# Editing a 73-residue minibinder against a putative acetyltransferase

The target is a putative acetyltransferase from Pseudomonadota, and the sequence shown may be one domain of it. Enzymes of this kind move an acetyl group, typically from acetyl-CoA, onto another molecule. The binder is a small single-chain protein of 73 residues.

Target sequence: MLTIAIESPRQDGVIRLLDMSTAYAESLYPAESNHLLDLASLEKPEVTFWVARLEGEIVGCCSLVEAGDGTAEIKRMFVDPVARGQRVAQKLMDVLEEKASQRRLTAVRLETGIYQPEAIALYRKFGYVEIEPFGDYQPDPLSLFMEKAL

Starting binder sequence: MTLKERIDEAVKDYPNATVHVKYSDRYGVLYVFVVPNDPDDDDDDWNMYTLAFTGTPEDDVIDAIVDVFEENF

The site on the target combines a helical stretch from D12 to L28, a loop running from M77 to R87 into the short helical segment V88 to Q90, and a second helix from P117 to K125. It mixes greasy patches (A23, F78, V79, L122) with charges of both signs: D19 and E26 are acidic, while R16, R84, R87 and K125 are basic.

The starting binder covers this with strands 1 to 3 and the loop before strand 3. Its W46 sits among M77, F78, V79, A89, E118, A119 and L122, F33 lies against A23 and Y24, and K22 and D43 form salt bridges with E26 and R87.

The structures and the outcomes below all come from computation; nobody has measured binding here. Each candidate is compared with the baseline, meaning the best design so far.

## F33M/D41G/D44E/D45S

Per the run, F33M/D41G/D44E/D45S appears to compromise binding severely. In the baseline, binder F33 (strand 2) packs against target A23 and Y24, and loop residue D45 rests on L122. D44 only grazes R84 and G85, and D41 has no steady partner. The model can't place the edited residues reliably, so there are no new contacts to read. Swapping an aromatic ring for a flexible methionine may contribute, but four edits came together and none can be singled out. The baseline is unchanged.

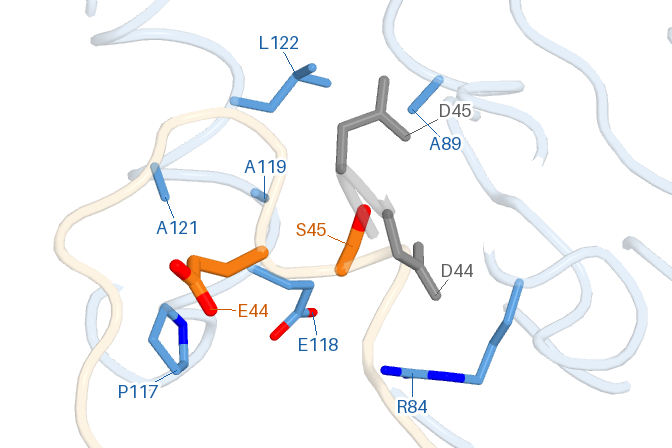
D45S and D44E laid onto the earlier design's pose, near target R84, A89, E118 and L122, with the old side chains gray, the new ones orange and the target's residues blue. The close-ups each come from a single predicted structure, whose polar contacts are dashed; a bond that most other predictions lack is treated as absent in the text.

## H20V/T50A

The H20V/T50A variant looks like a far worse binder than the running best, going by the prediction. Binder H20 (strand 1) packs on target L28, and T50 (strand 3) packs on M20 and P81. Both replacements are nonpolar, and alanine is also smaller than threonine, so less surface is probably on offer at position 50. The variant's pose is too uncertain to show which edit matters more. Neither is kept.

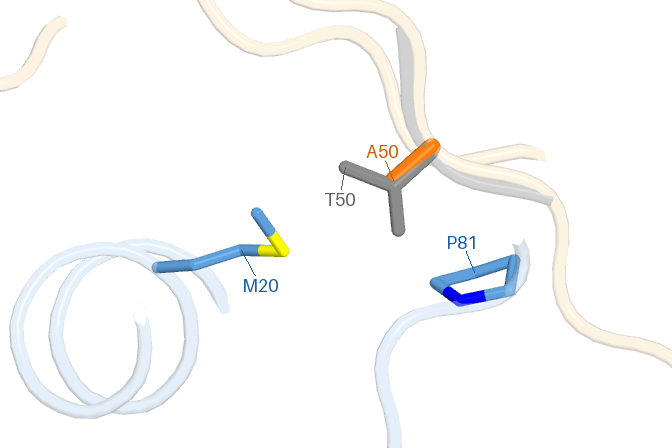
T50A laid onto the earlier design's pose, with target M20 and P81.

## N47D

The way I see it, N47D is a large predicted loss for binding. That is surprising on paper: loop residue N47 has a hydrogen bond to target R84, and D47 turns it into a salt bridge with the same arginine. The one listed cost is elsewhere, where binder P39 no longer packs on A121. Opposite charges should suit each other here, so the contacts don't really explain the drop. N47 stays in the baseline.

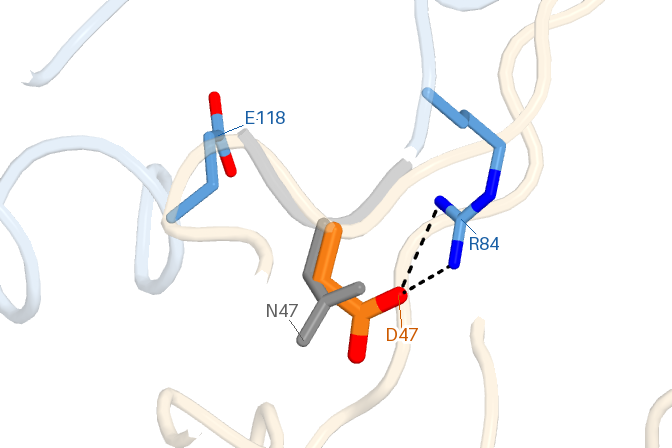
N47D, with target R84 and E118.

## P39G/D42N

Quick pass on P39G/D42N: it seems to hurt binding a great deal, as modelled. Binder P39, in the loop after strand 2, packs on target P117 and A121; G39 makes only slight contact there and with E118. D42 and its replacement N42 both just brush K125. Glycine has no side chain to fill the space, which probably matters, though D42N also removes a negative charge near a lysine. The pair is dropped.

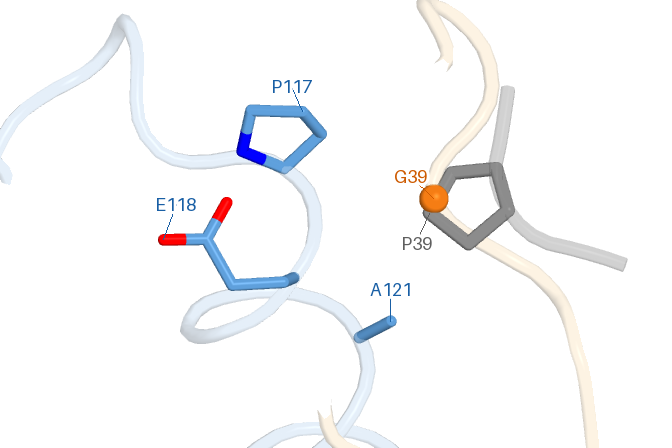
P39G, with target P117, E118 and A121.

## V35L/D43N

Here's what V35L/D43N does to this binder, by prediction: it lowers affinity sharply. V35 (strand 2) packs on target Y24 and P117, while loop residue D43 has a salt bridge with R87. Leucine is bulkier than valine, and asparagine has no charge to pair with the arginine. Either change could plausibly hurt, but the new pose is unreliable and the two aren't separated. The baseline keeps V35 and D43.

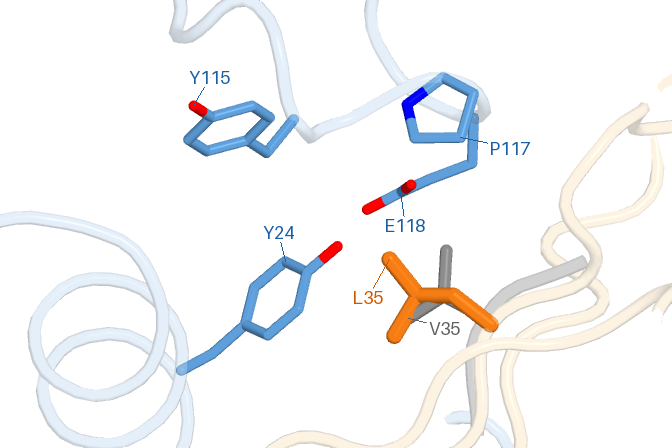
V35L, with target Y24, Y115, P117 and E118.

## F33Y/W46V

Entry for the F33Y/W46V variant of this binder. Verdict: badly impaired binder, as computed. W46 is the broadest hydrophobic contact in the loop, touching target M77, F78, V79, A89, E118, A119 and L122. Valine is far smaller and has no ring, so it likely leaves much of that surface uncovered. F33Y changes the residue against A23 and Y24 at the same time, so the blame can't be assigned from this candidate. Both edits are discarded.

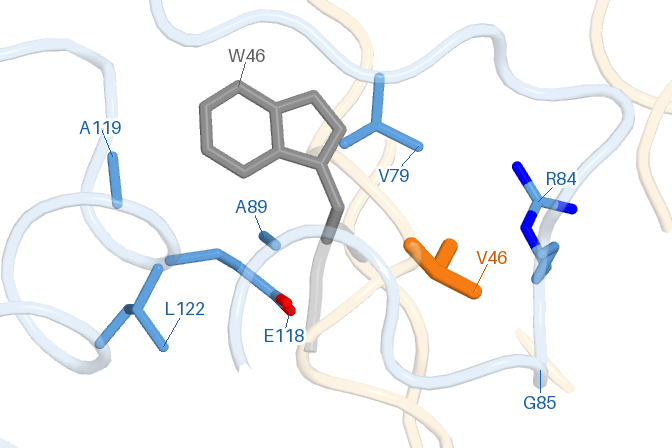
W46V, with target V79, R84, G85, A89, E118, A119 and L122.

## K22I/S24A/F33M/N47D

Per the run, K22I/S24A/F33M/N47D appears to compromise binding heavily. K22 (strand 1) packs on target A23 and E26 and has a salt bridge with E26; its neighbor S24 hydrogen-bonds to D19. Isoleucine and alanine can offer neither interaction through their side chains. That is a reasonable suspicion rather than a finding, since F33 and N47 change too and the model gives no dependable placement. The baseline carries on as before.

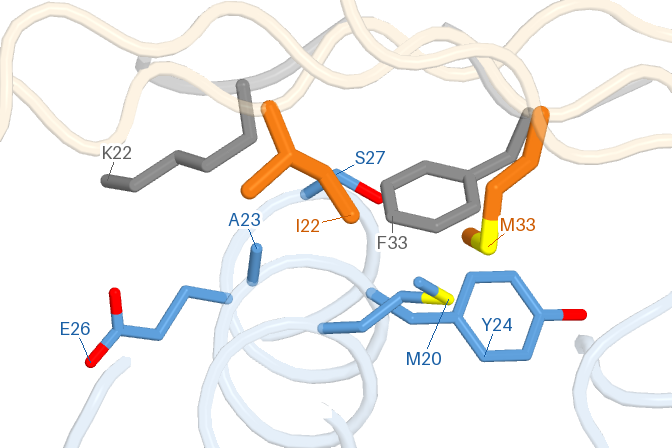
F33M and K22I laid onto the earlier design's pose, with target M20, A23, Y24, E26 and S27.

## M48L/T50I

The M48L/T50I variant looks like a much worse binder than the running best, in prediction. I50 keeps the packing on target M20 and P81 and adds F78. L48 holds on to Y24 but loses E118 and the hydrogen bond from its own backbone to R84. Binder N47 also loses its hydrogen bond to R84, and P39 its packing on A121, while Y31 gains packing on D19. The weakened hold on R84 may outweigh the extra grease at position 50, but the edits aren't isolated. Neither goes forward.

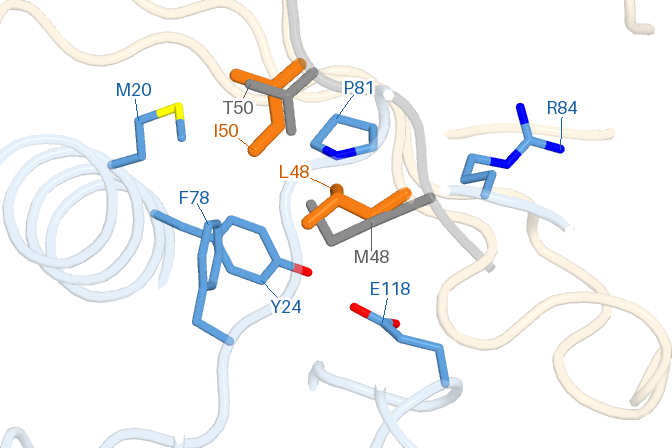
M48L and T50I, with target M20, Y24, F78, P81, R84 and E118.

## K22D/D44R

The way I see it, K22D/D44R is a large predicted loss for binding. K22D puts a negative charge where the baseline lysine pairs with target E26, so repulsion is a likely problem. D44R puts a positive charge near R84, which D44 only grazes. Both reversals look unfavorable, but the pose is too uncertain to weigh one against the other. K22 and D44 remain.

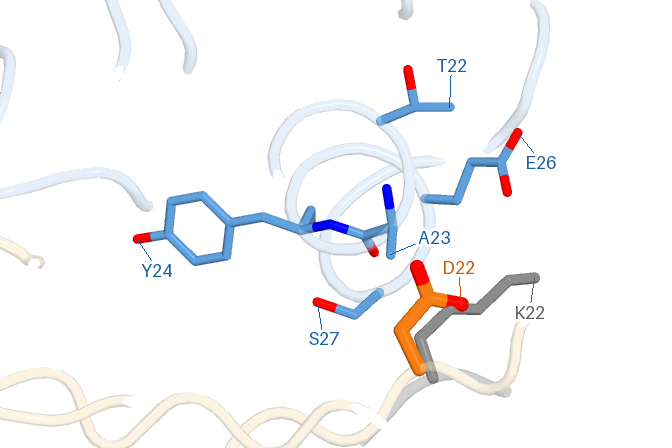
K22D laid onto the earlier design's pose, with target T22, A23, Y24, E26 and S27.

## F33Y

Quick pass on F33Y: it seems to hurt binding badly, as modelled. This is a single edit, so the result belongs to it. F33 packs on target A23 and Y24, and tyrosine keeps the ring but adds a polar hydroxyl. The likely trouble is fitting that extra group into a mostly nonpolar contact, though the variant has no settled pose to confirm it. F33 stays.

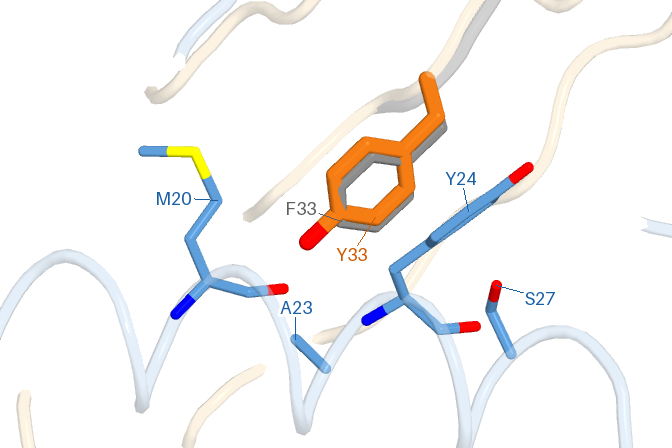
F33Y laid onto the earlier design's pose, with target M20, A23, Y24 and S27.

## K22N/S24R/D45V/M48V

Here's what K22N/S24R/D45V/M48V does to this binder, by prediction: it lowers affinity sharply. K22N gives up the charge that pairs with target E26. S24R replaces a small residue, hydrogen-bonded to D19, with a long basic one. D45 packs on L122, and M48 on Y24 and E118. Losing the lysine's charge is a plausible cost, but nothing separates the four edits and the new contacts can't be trusted. All four are left out.

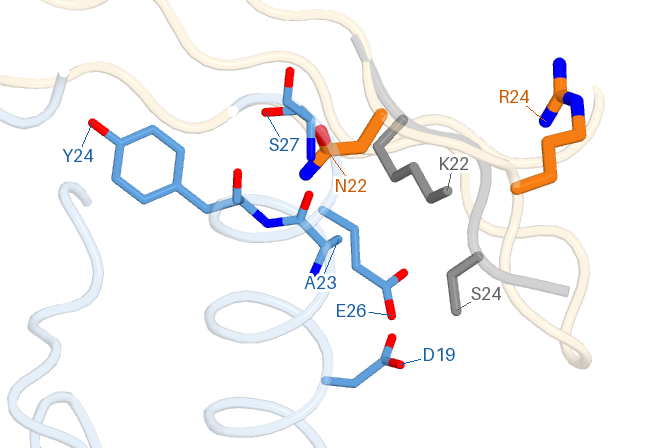
K22N and S24R laid onto the earlier design's pose, with target D19, A23, Y24, E26 and S27.

## H20Y

Entry for the H20Y variant of this binder. Verdict: severely impaired binder, as computed. H20 sits on strand 1 and packs on target L28. Tyrosine is also aromatic but larger, so it may not fit the same space. As a lone edit it does own the result, even though the model offers no firm view of how Y20 would sit. H20 is retained.

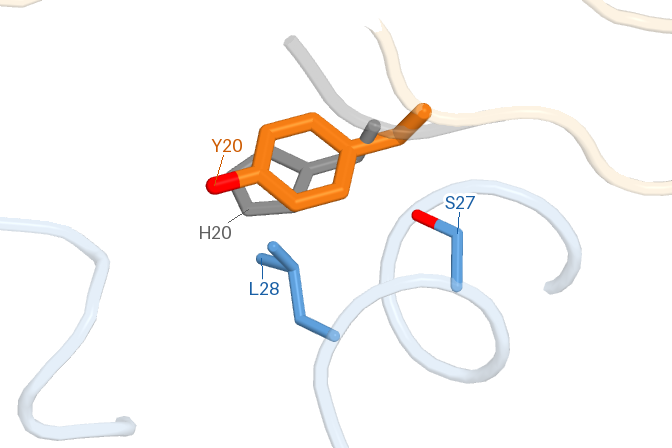
H20Y, with target S27 and L28.

## V21W/K22W

Per the run, V21W/K22W appears to compromise binding strongly. V21 (strand 1) only skims target S27, while K22 packs on A23 and E26 and pairs its charge with E26. Tryptophan at 22 can't supply that charge, and two adjacent tryptophans add a lot of bulk. Which one does the damage is unresolved, and so is the pose. The baseline is still the starting design.

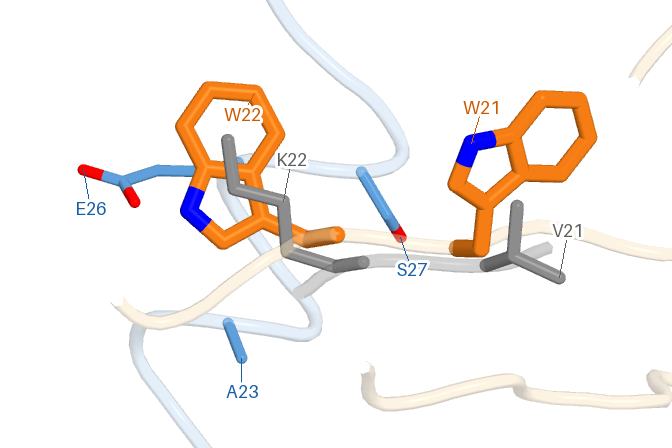
K22W and V21W, with target A23, E26 and S27.

## V21N

The V21N variant looks like a far better binder than the running best, in prediction. The direct contact hardly changes, since N21 grazes target S27 just as V21 did. Elsewhere, binder R26 gains packing on D19, while N47 loses its hydrogen bond to R84. Asparagine is polar where valine is greasy, which may suit a spot with so little packing, but the contacts don't account for a gain this large. V21N joins the baseline.

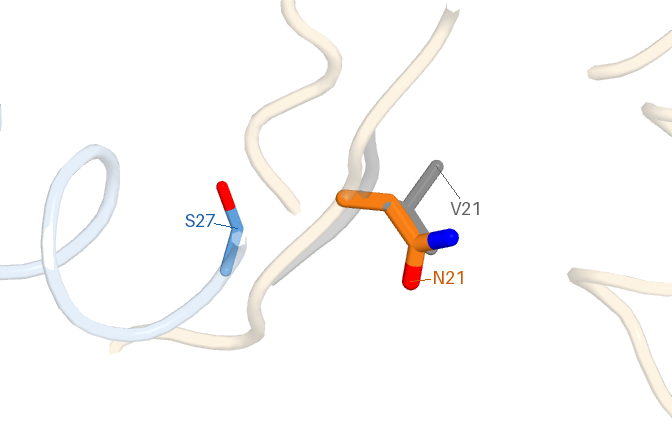
V21N, with target S27.

## D45Q/M48W

The way I see it, D45Q/M48W is a large predicted loss for binding. In the new baseline, D45 packs on target R87, A89 and Q90, and its side chain hydrogen-bonds to the backbone of A89 and Q90. Q45 keeps only a hydrogen bond to Q90, with packing moved to A121 and L122. W48 packs on Y24, F78 and P81 but loses E118 and the bond from the binder's backbone to R84. Losing polar contacts probably costs more than the added ring gives back. The baseline keeps D45 and M48.

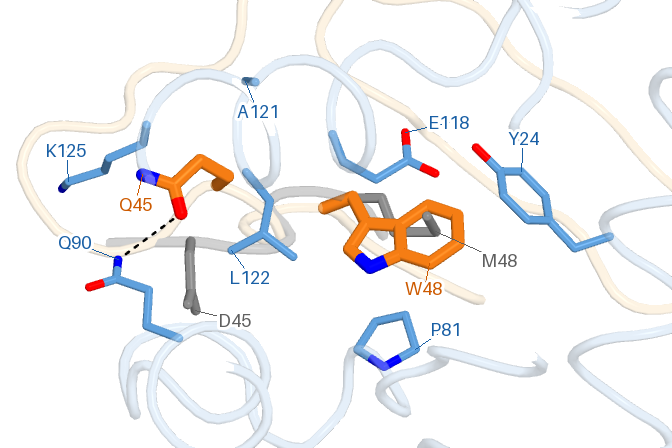
M48W and D45Q, with target Y24, P81, Q90, E118, A121, L122 and K125.

## N16K/D44N/N47D/A52E

Quick pass on N16K/D44N/N47D/A52E: it seems to help binding, as modelled, by a plain margin. D47 forms a salt bridge with target R84, and E52 (strand 3) forms one with R16, where A52 had no steady partner. N44 packs on R84 in place of D44's hydrogen bond to the backbone of G85, and residue 16 touches nothing steadily either way. The two new charge pairs are the likeliest help, though the credit is shared. N47D did badly alone in the starting design, so its effect seems to depend on its surroundings. All four edits enter the baseline.

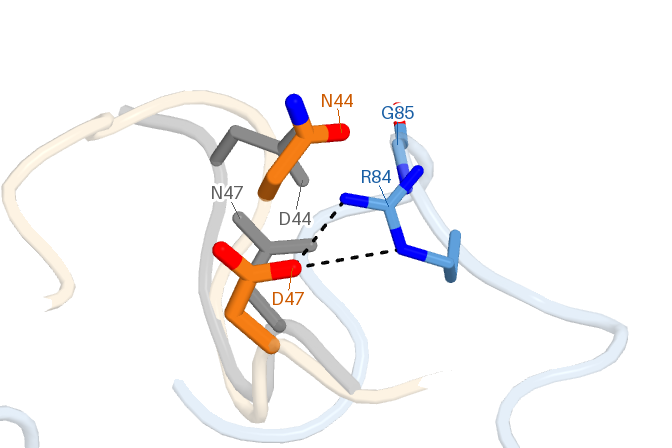
D44N and N47D, with target R84 and G85.

## Y31D/F33L/M48K/E52A

Here's what Y31D/F33L/M48K/E52A does to this binder, by prediction: it lowers affinity sharply. Y31 (strand 2) hydrogen-bonds to target D19 and packs on D19, M20 and A23, so an aspartate there would put like charges close together. F33L removes a ring, and E52A removes the salt bridge with R16. Each is a believable cost, but they arrive together and without a reliable pose. None is carried forward.

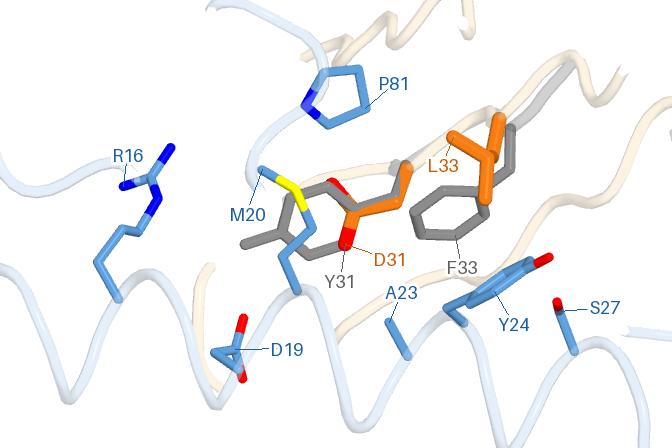
Y31D and F33L laid onto the earlier design's pose, with target R16, D19, M20, A23, Y24, S27 and P81.

## N37K/T50I

Entry for the N37K/T50I variant of this binder. Verdict: improved binder, as computed, by a plain margin. I50 packs on target F78 as well as P81, where T50 had only P81; K37, like N37, just skims P117. Binder D42 also gains a salt bridge with R87, while F33 loses its packing on M20. Isoleucine's larger nonpolar side chain suits this greasy spot, which probably helps, though N37K isn't separated from it. Both edits are kept.

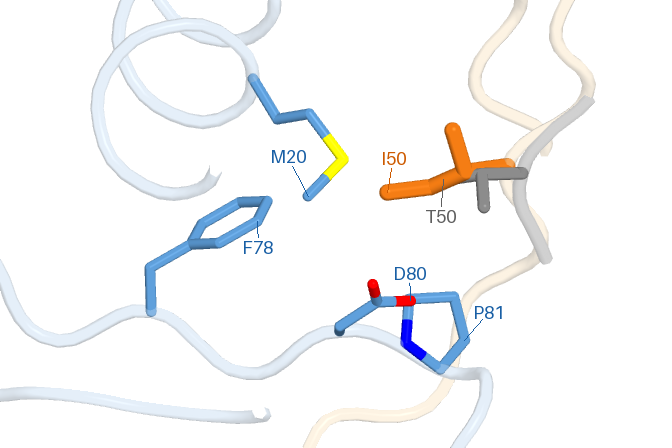
T50I, with target M20, F78, D80 and P81.

## The best design

The overall best is this last candidate, carrying N16K, V21N, N37K, D44N, N47D, T50I and A52E. It is predicted to bind far better than the starting design.

Final binder sequence: MTLKERIDEAVKDYPKATVHNKYSDRYGVLYVFVVPKDPDDDDNDWDMYILEFTGTPEDDVIDAIVDVFEENF

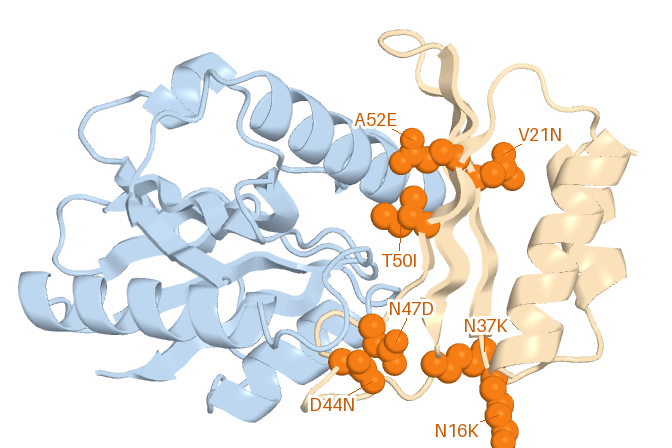
The whole final complex, with the target pale blue, the binder pale orange and the side chains that differ from the start shown as orange spheres.

## What this target wants from a binder

The predictions favor a greasy, aromatic core. F33 against target A23 and Y24 is the clearest case: tyrosine fails there alone, and methionine and leucine appear only in losing combinations. W46 has the widest contact, and its one replacement, valine, came in a losing pair. Position 50 seems to favor isoleucine beside F78 and P81, but it lost alongside M48L and gained alongside N37K, so its neighbors matter.

Around that core, they favor matched charges: a lysine at 22 for E26, acids at 42 and 43 for R87, and, in the later background, acids at 47 and 52 for R84 and R16. Y31 and S24 suit D19 through hydrogen bonds, and D45 does the same for the backbone of A89 and Q90. Evidence at these positions comes mostly from grouped edits.

At the edges, H20 is best left alone, since tyrosine fails there by itself, and polar asparagine is favored over valine at 21. What the predictions advise against is flipping or deleting a paired charge, trimming P39 or W46, and assuming that a new salt bridge must help: N47D gained one and still scored as a large loss in the starting design.